# Shaping a minibinder for a MoxR-like ATPase

A tryptophan stands out at this site on a MoxR-like ATPase from Gammaproteobacteria, its broad ring set among helices that carry both nonpolar side chains and arginines. A 72-residue minibinder is modelled against this surface. All structures and binding outcomes here come from computation, and none from experiment.

Target sequence: MLTQQQVFSARQEVLNVHMAEAIENYLVRLVMATRHPANYDAKLAQWLTMGVSPRATIALDRCTRARAWLQGRDFVTPDDVQVMAFSVLRHRLLLSYQAQAEGVHPNQIISHLLSLVGSA

Starting binder: MSRLKKVIETIRKLFKKDPEAAPEFIEKFVAVLEGVDKASDKELKKKMKEVLKAYKKYKKKKKKKKKKKKKQ

Structure prediction before any mutation:
Amino acid sequence: MLTQQQVFSARQEVLNVHMAEAIENYLVRLVMATRHPANYDAKLAQWLTMGVSPRATIALDRCTRARAWLQGRDFVTPDDVQVMAFSVLRHRLLLSYQAQAEGVHPNQIISHLLSLVGSA
Amino acid sequence: MSRLKKVIETIRKLFKKDPEAAPEFIEKFVAVLEGVDKASDKELKKKMKEVLKAYKKYKKKKKKKKKKKKKQ
Repeated sequence: MLTQQQVFSARQEVLNVHMAEAIENYLVRLVMATRHPANYDAKLAQWLTMGVSPRATIALDRCTRARAWLQGRDFVTPDDVQVMAFSVLRHRLLLSYQAQAEGVHPNQIISHLLSLVGSA
Repeated sequence: MSRLKKVIETIRKLFKKDPEAAPEFIEKFVAVLEGVDKASDKELKKKMKEVLKAYKKYKKKKKKKKKKKKKQ
């Protein structure tokens, strides 16, 4: 009751953190790049068997807002997105057999993805 | 101030001092927030303590490096 209400209040505050439309579009573009990597880069396409689901966009949205909130901000920045992308996307990408054989780490793939997809 | 509110405030204060801190505890924190409707007070306290524990574990690793400098 009292404890649940405090967590609920924290959730509401996190959800109220402002996210500009440009940042929302950035989240979507990152997720879609993992789903259609050949449109961005042959190397990215070579490394990924399967990109993340659209639910990863929701996870990024929530995590970036939470990062801002924990830092005492009431708005999200592109830095929040870039930092959270490593955590949120890392376990949701399906790496190709070739990427695994080459010893490519998911963080390397995410770094490459972030270099290809510009914040706008 | 309840114990859970203190835990949340402690996490916020610690993260402000180290904004590059492990993003993985942020995912755990969000998971607790997202599950609030389905969890008992006891479960929420346990889960939030686990988030704080994860952050403290990360902080312990960093503190090992810092201890070396403090002796100078």

That tryptophan is the target's W69. Each trial makes one swap in the binder and compares the variant with the parent, the best design up to that point.

## The first helix and the start of the second

Would K16N hurt the binder's grip on the target?

Result: No, predicted binding holds steady, and the parent stays. In the binder's first helix, K16 rests against the target's Q71, while the shorter asparagine only grazes L70 and Q71. The lysine's contact seems to contribute little.

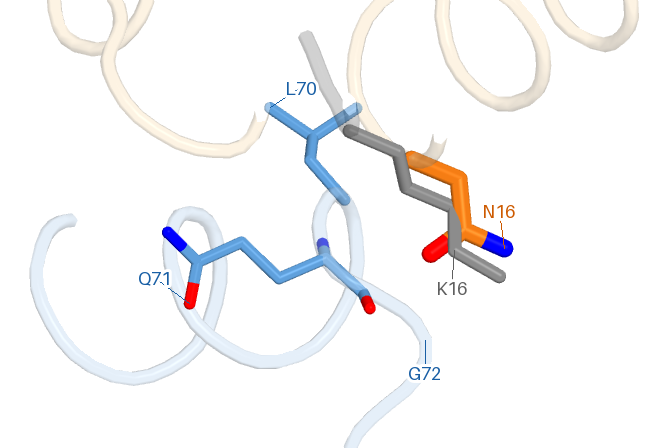
K16N beside the target's L70, Q71 and G72, with the old side chain gray, the new one orange and target residues blue. Only one of the repeated predictions is pictured each time, with dashes for its possible hydrogen bonds; the text counts only contacts that most of the models share.

Does the L4M variant outperform the parent?

Result: Yes, it is predicted to bind better and becomes the parent. Near the start of the first helix, leucine meets the target's T3 and V7. Methionine keeps these and adds Q6, while the binder's L44 gains contact with T3. A flexible, unbranched chain may follow this surface more closely.

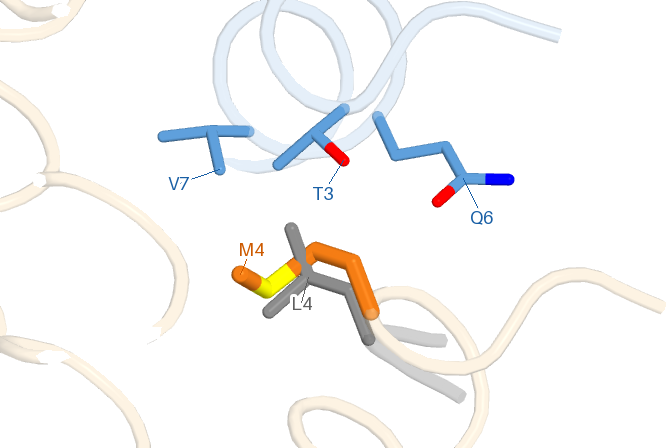
L4M with the target's T3, Q6 and V7.

Consider P19I. Does it raise, lower or preserve binding?

Result: It lowers predicted binding and is dropped. At the start of the second helix, the backbone of P19 hydrogen-bonds to the target's R67 and Q71, which isoleucine merely brushes. The binder's M4 also loses the target's T3 and V7. Proline's rigid ring may hold the backbone in a useful position.

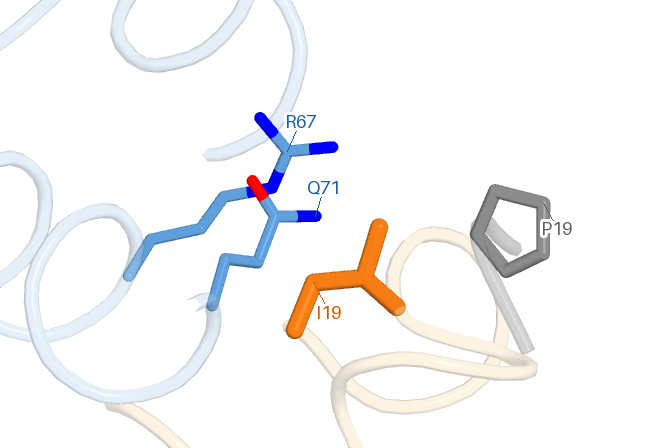
P19I near the target's R67 and Q71, with the old binder overlaid on the new pose.

## The second helix and the loop beyond

Is the L33K variant a stronger binder than the parent, or a weaker one?

Result: A much weaker one by prediction, so it is discarded. The binder's L33 nestles against the target's A10, R11 and V14. The lysine variant cannot be placed reliably, leaving its contacts unknown. A positive charge is plausibly unwelcome in a largely nonpolar patch bordered by arginine.

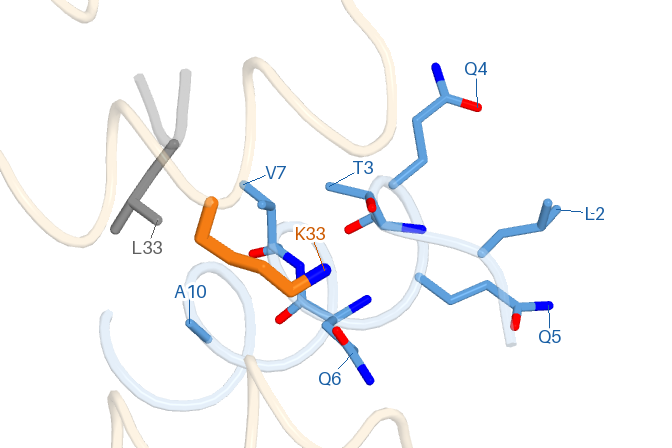
L33K superimposed on the earlier design's pose, with the target's L2 through V7 and A10.

In what direction, if any, would E34L move binding?

Result: Sharply downward in the prediction, and the parent stays. The binder's E34 forms a salt bridge with the target's R62. Leucine touches R11, L15 and R62 on the target but cannot pair with a charge. The new packing apparently fails to make up for the bridge and for contacts lost elsewhere.

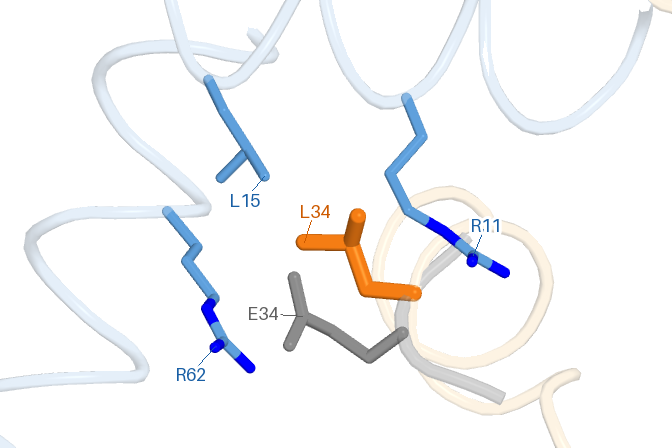
E34L among the target's R11, L15 and R62.

Would D37T hurt the binder's grip?

Result: No, computed binding is about the same, and the swap is not kept. In the loop after the second helix, D37 forms a salt bridge with the target's R11, whereas threonine just skims Q4. The binder's E34 now pairs with R11, which may cover the loss.

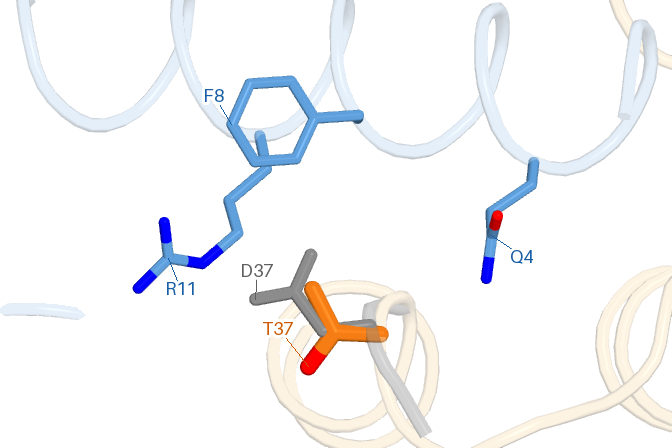
D37T with the target's Q4, F8 and R11.

Does the E27V variant outperform the parent?

Result: Yes, predicted binding improves, and V27 joins M4 in the parent. Midway along the second helix, glutamate lies against the target's C63, S87 and V88, hydrogen-bonding to S87 and forming a salt bridge with R92. Valine retains only packing with S87, so the contacts alone do not explain the gain. Perhaps partly burying a charge costs more than its bonds return.

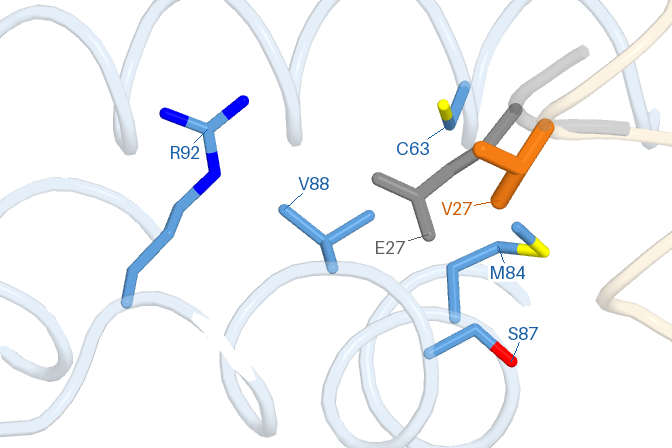
E27V with the target's C63, M84, S87, V88 and R92.

## Either side of the first turn

Consider F15Y. Does it raise, lower or preserve binding?

Result: It raises predicted binding and is carried forward. Late in the first helix, phenylalanine leans on the target's L70. Tyrosine lies against R67 and Q71 instead, polar neighbours that may suit its hydroxyl-bearing ring. The helix's other contacts shift too: the binder's I8 and I11 take up the target's L70, and M4 trades T3 for A10.

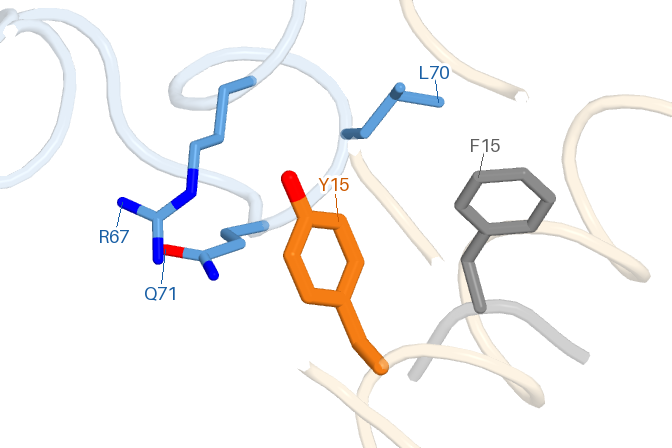
F15Y with the target's R67, L70 and Q71, the old binder overlaid on the new pose.

Is the E20D variant a stronger binder than the parent, or a weaker one?

Result: A far weaker one in the model, so E20 remains. Neither acid makes lasting contact with the target from this spot early in the second helix. Yet the binder's I8 and I11 lose the target's L70, and M4 loses A10. Aspartate generally favors helices less than glutamate does, so an indirect effect on shape is possible, but the cause is unclear.

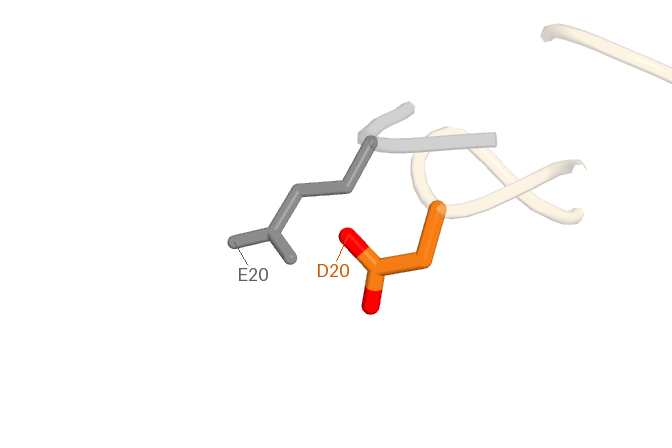
E20D with the old binder overlaid on the new pose and no target residue near enough to draw.

## The first and third helices and the nearby loop

In what direction, if any, would K45H move binding?

Result: Steeply downward by prediction, and the swap is dropped. From the third helix, K45 touches the target's T3. Histidine meets M1 and L2 instead, hydrogen-bonding to the L2 backbone. Meanwhile the binder's M4 loses the target's V7 and A10, and I8 loses L70, suggesting that the new contacts come at the first helix's expense.

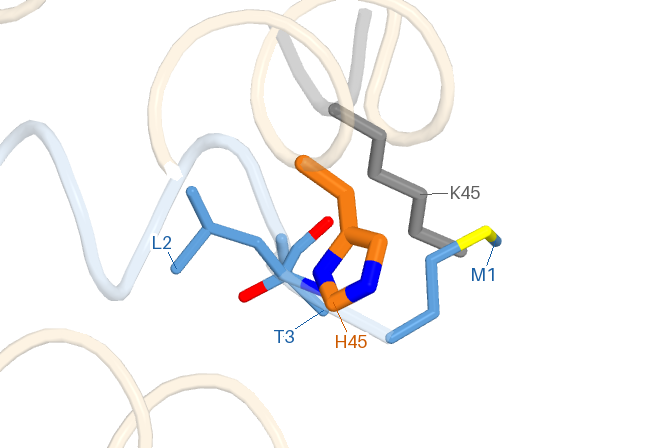
K45H beside the target's M1, L2 and T3.

Would I8F hurt the binder's grip?

Result: Yes, it is predicted to weaken binding greatly, and the parent stays. In the first helix, I8 fits against the target's W69 and L70. Phenylalanine ends up by L2 and A10, while the binder's M4 loses the target's V7 and A10. The ring may be too bulky for the isoleucine's place.

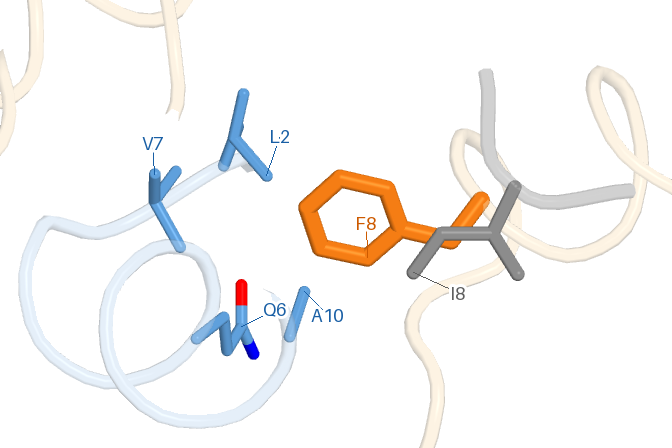
I8F with the target's L2, Q6, V7 and A10, the old binder overlaid on the new pose.

Does the K5Q variant outperform the parent?

Result: No, they perform alike in the model, and K5 stays. Neither lysine nor glutamine engages the target consistently from this first-helix position, which probably leaves room for either long polar chain.

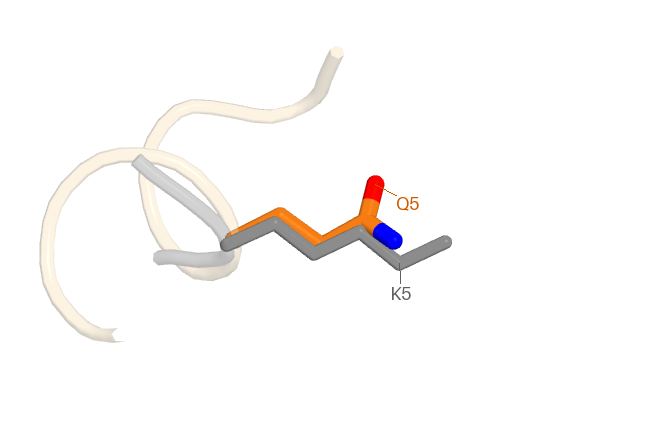
K5Q, with no target residue close enough to show.

Consider M48V. Does it raise, lower or preserve binding?

Result: It preserves predicted binding, leaving the parent unchanged. In the third helix, methionine only grazes the target's V7, and valine only grazes T3. Contacts gained and lost elsewhere seem to balance around this peripheral position.

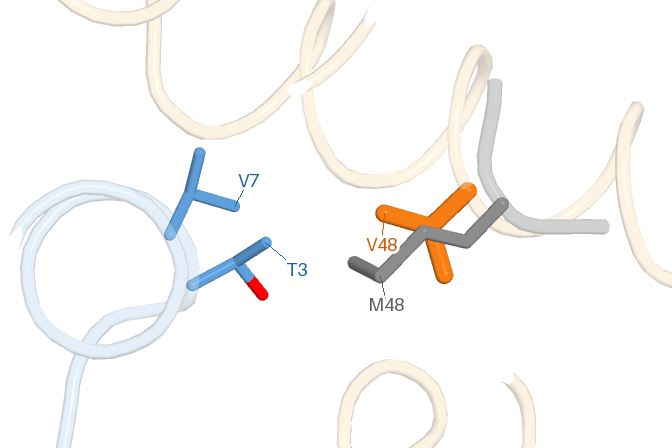
M48V near the target's T3 and V7.

Is the A39L variant a stronger binder than the parent, or a weaker one?

Result: A much weaker one, as computed, so it is set aside. In the loop before the third helix, the backbone of A39 hydrogen-bonds to the target's Q4. With leucine that bond disappears, and the binder's I8 and I11 lose the target's L70. The larger side chain may disturb how the loop sits.

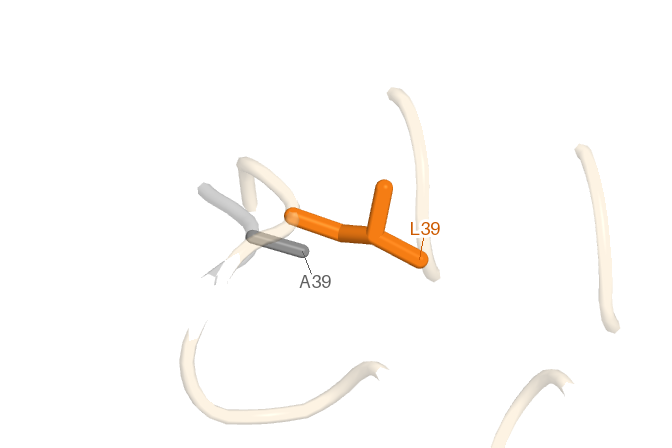
A39L, with no target residue within drawing range.

## The second helix at the polar edge

In what direction, if any, would E24Y move binding?

Result: In neither direction, by prediction, so the parent stands. The binder's E24 hydrogen-bonds to the target's S87 and forms a salt bridge with R90. Tyrosine gives up both and only brushes S87, suggesting that these bonds add little overall.

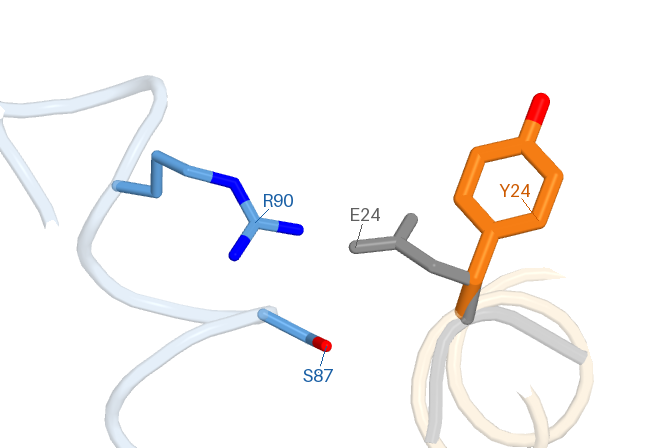
E24Y with the target's S87 and R90.

Would E24R hurt the binder's grip?

Result: No, modelled binding holds steady, and E24 is retained. Arginine likewise trades the bonds to the target's S87 and R90 for a glancing touch on S87, while the binder's V27 gains the target's C63. Tolerance of a reversed charge fits an exposed position where water competes for polar partners.

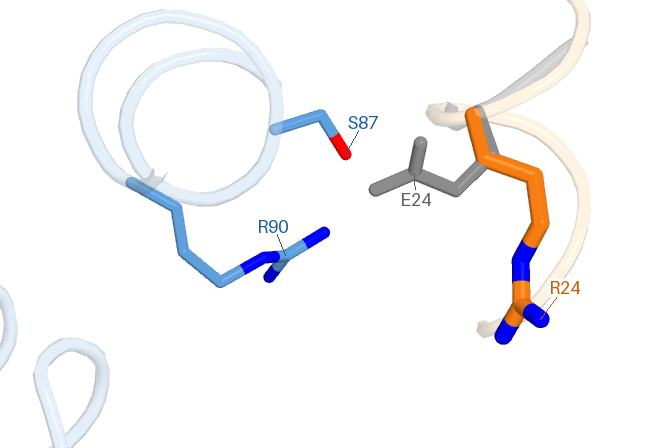
E24R with the target's S87 and R90.

## Beside the target's N-terminus

Does the M4Y variant outperform the parent?

Result: No, it is predicted to underperform badly and is dropped. The binder's M4 lies along the target's Q6, V7 and A10. Tyrosine sits by M1 and L2 instead, and the binder's I8 and I11 lose the target's L70. This spot accommodates leucine and methionine, but a stiff aromatic ring seems to displace the helix.

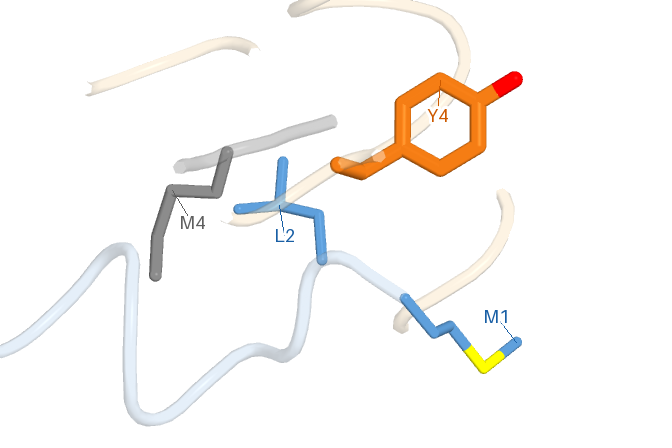
M4Y by the target's M1 and L2, with the old binder overlaid on the new pose.

Consider L44W. Does it raise, lower or preserve binding?

Result: It lowers predicted binding greatly, so L44 stays. From the third helix, leucine and tryptophan both contact the target's T3, Q4 and V7. Elsewhere, however, the binder's M4, I8 and V36 lose the target's A10, L70 and R11, respectively. The large ring may wedge neighbouring surfaces apart.

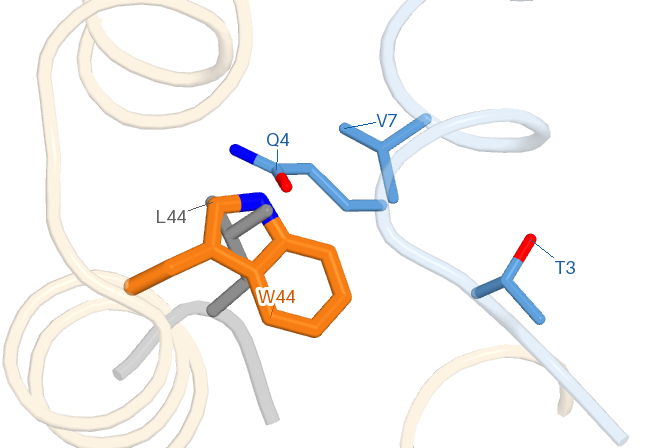
L44W against the target's T3, Q4 and V7.

## What this target wants from a binder

The best design carries L4M+F15Y+E27V. It is predicted to bind far better than the starting binder, with a confidently modelled interface.

Final binder: MSRMKKVIETIRKLYKKDPEAAPEFIVKFVAVLEGVDKASDKELKKKMKEVLKAYKKYKKKKKKKKKKKKKQ

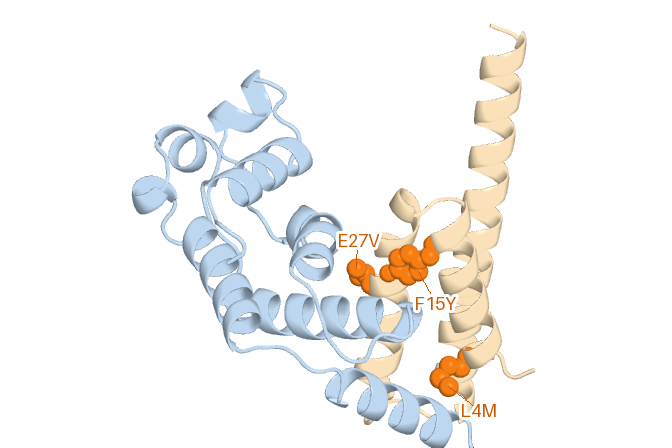
The final complex, with the target pale blue, the binder pale orange and side chains that differ from the start shown as orange spheres.

The predictions favor nonpolar, non-aromatic side chains at several close-fitting binder positions: methionine at 4 and leucine at 44 against the target's N-terminal helix, isoleucine at 8 against its W69 and L70, and leucine at 33 beside its R11. They prefer tyrosine to phenylalanine at 15, facing the target's R67 and Q71, and valine to glutamate at 27, by its S87.

Among charges, the predictions favor keeping the binder's E34 paired with the target's R62. The salt bridges from binder positions 24 and 37 look dispensable, and positions 5, 16 and 48 tolerate the swaps tried. The binder's P19, E20, A39 and K45 are best left in place, even though E20 has no lasting target contact.

The models argue against aromatic bulk at binder positions 4, 8 and 44 and against lysine at 33. Many of the largest predicted losses also separate the binder's I8 from the target's L70, so a new local contact is best judged alongside what happens across the rest of the interface.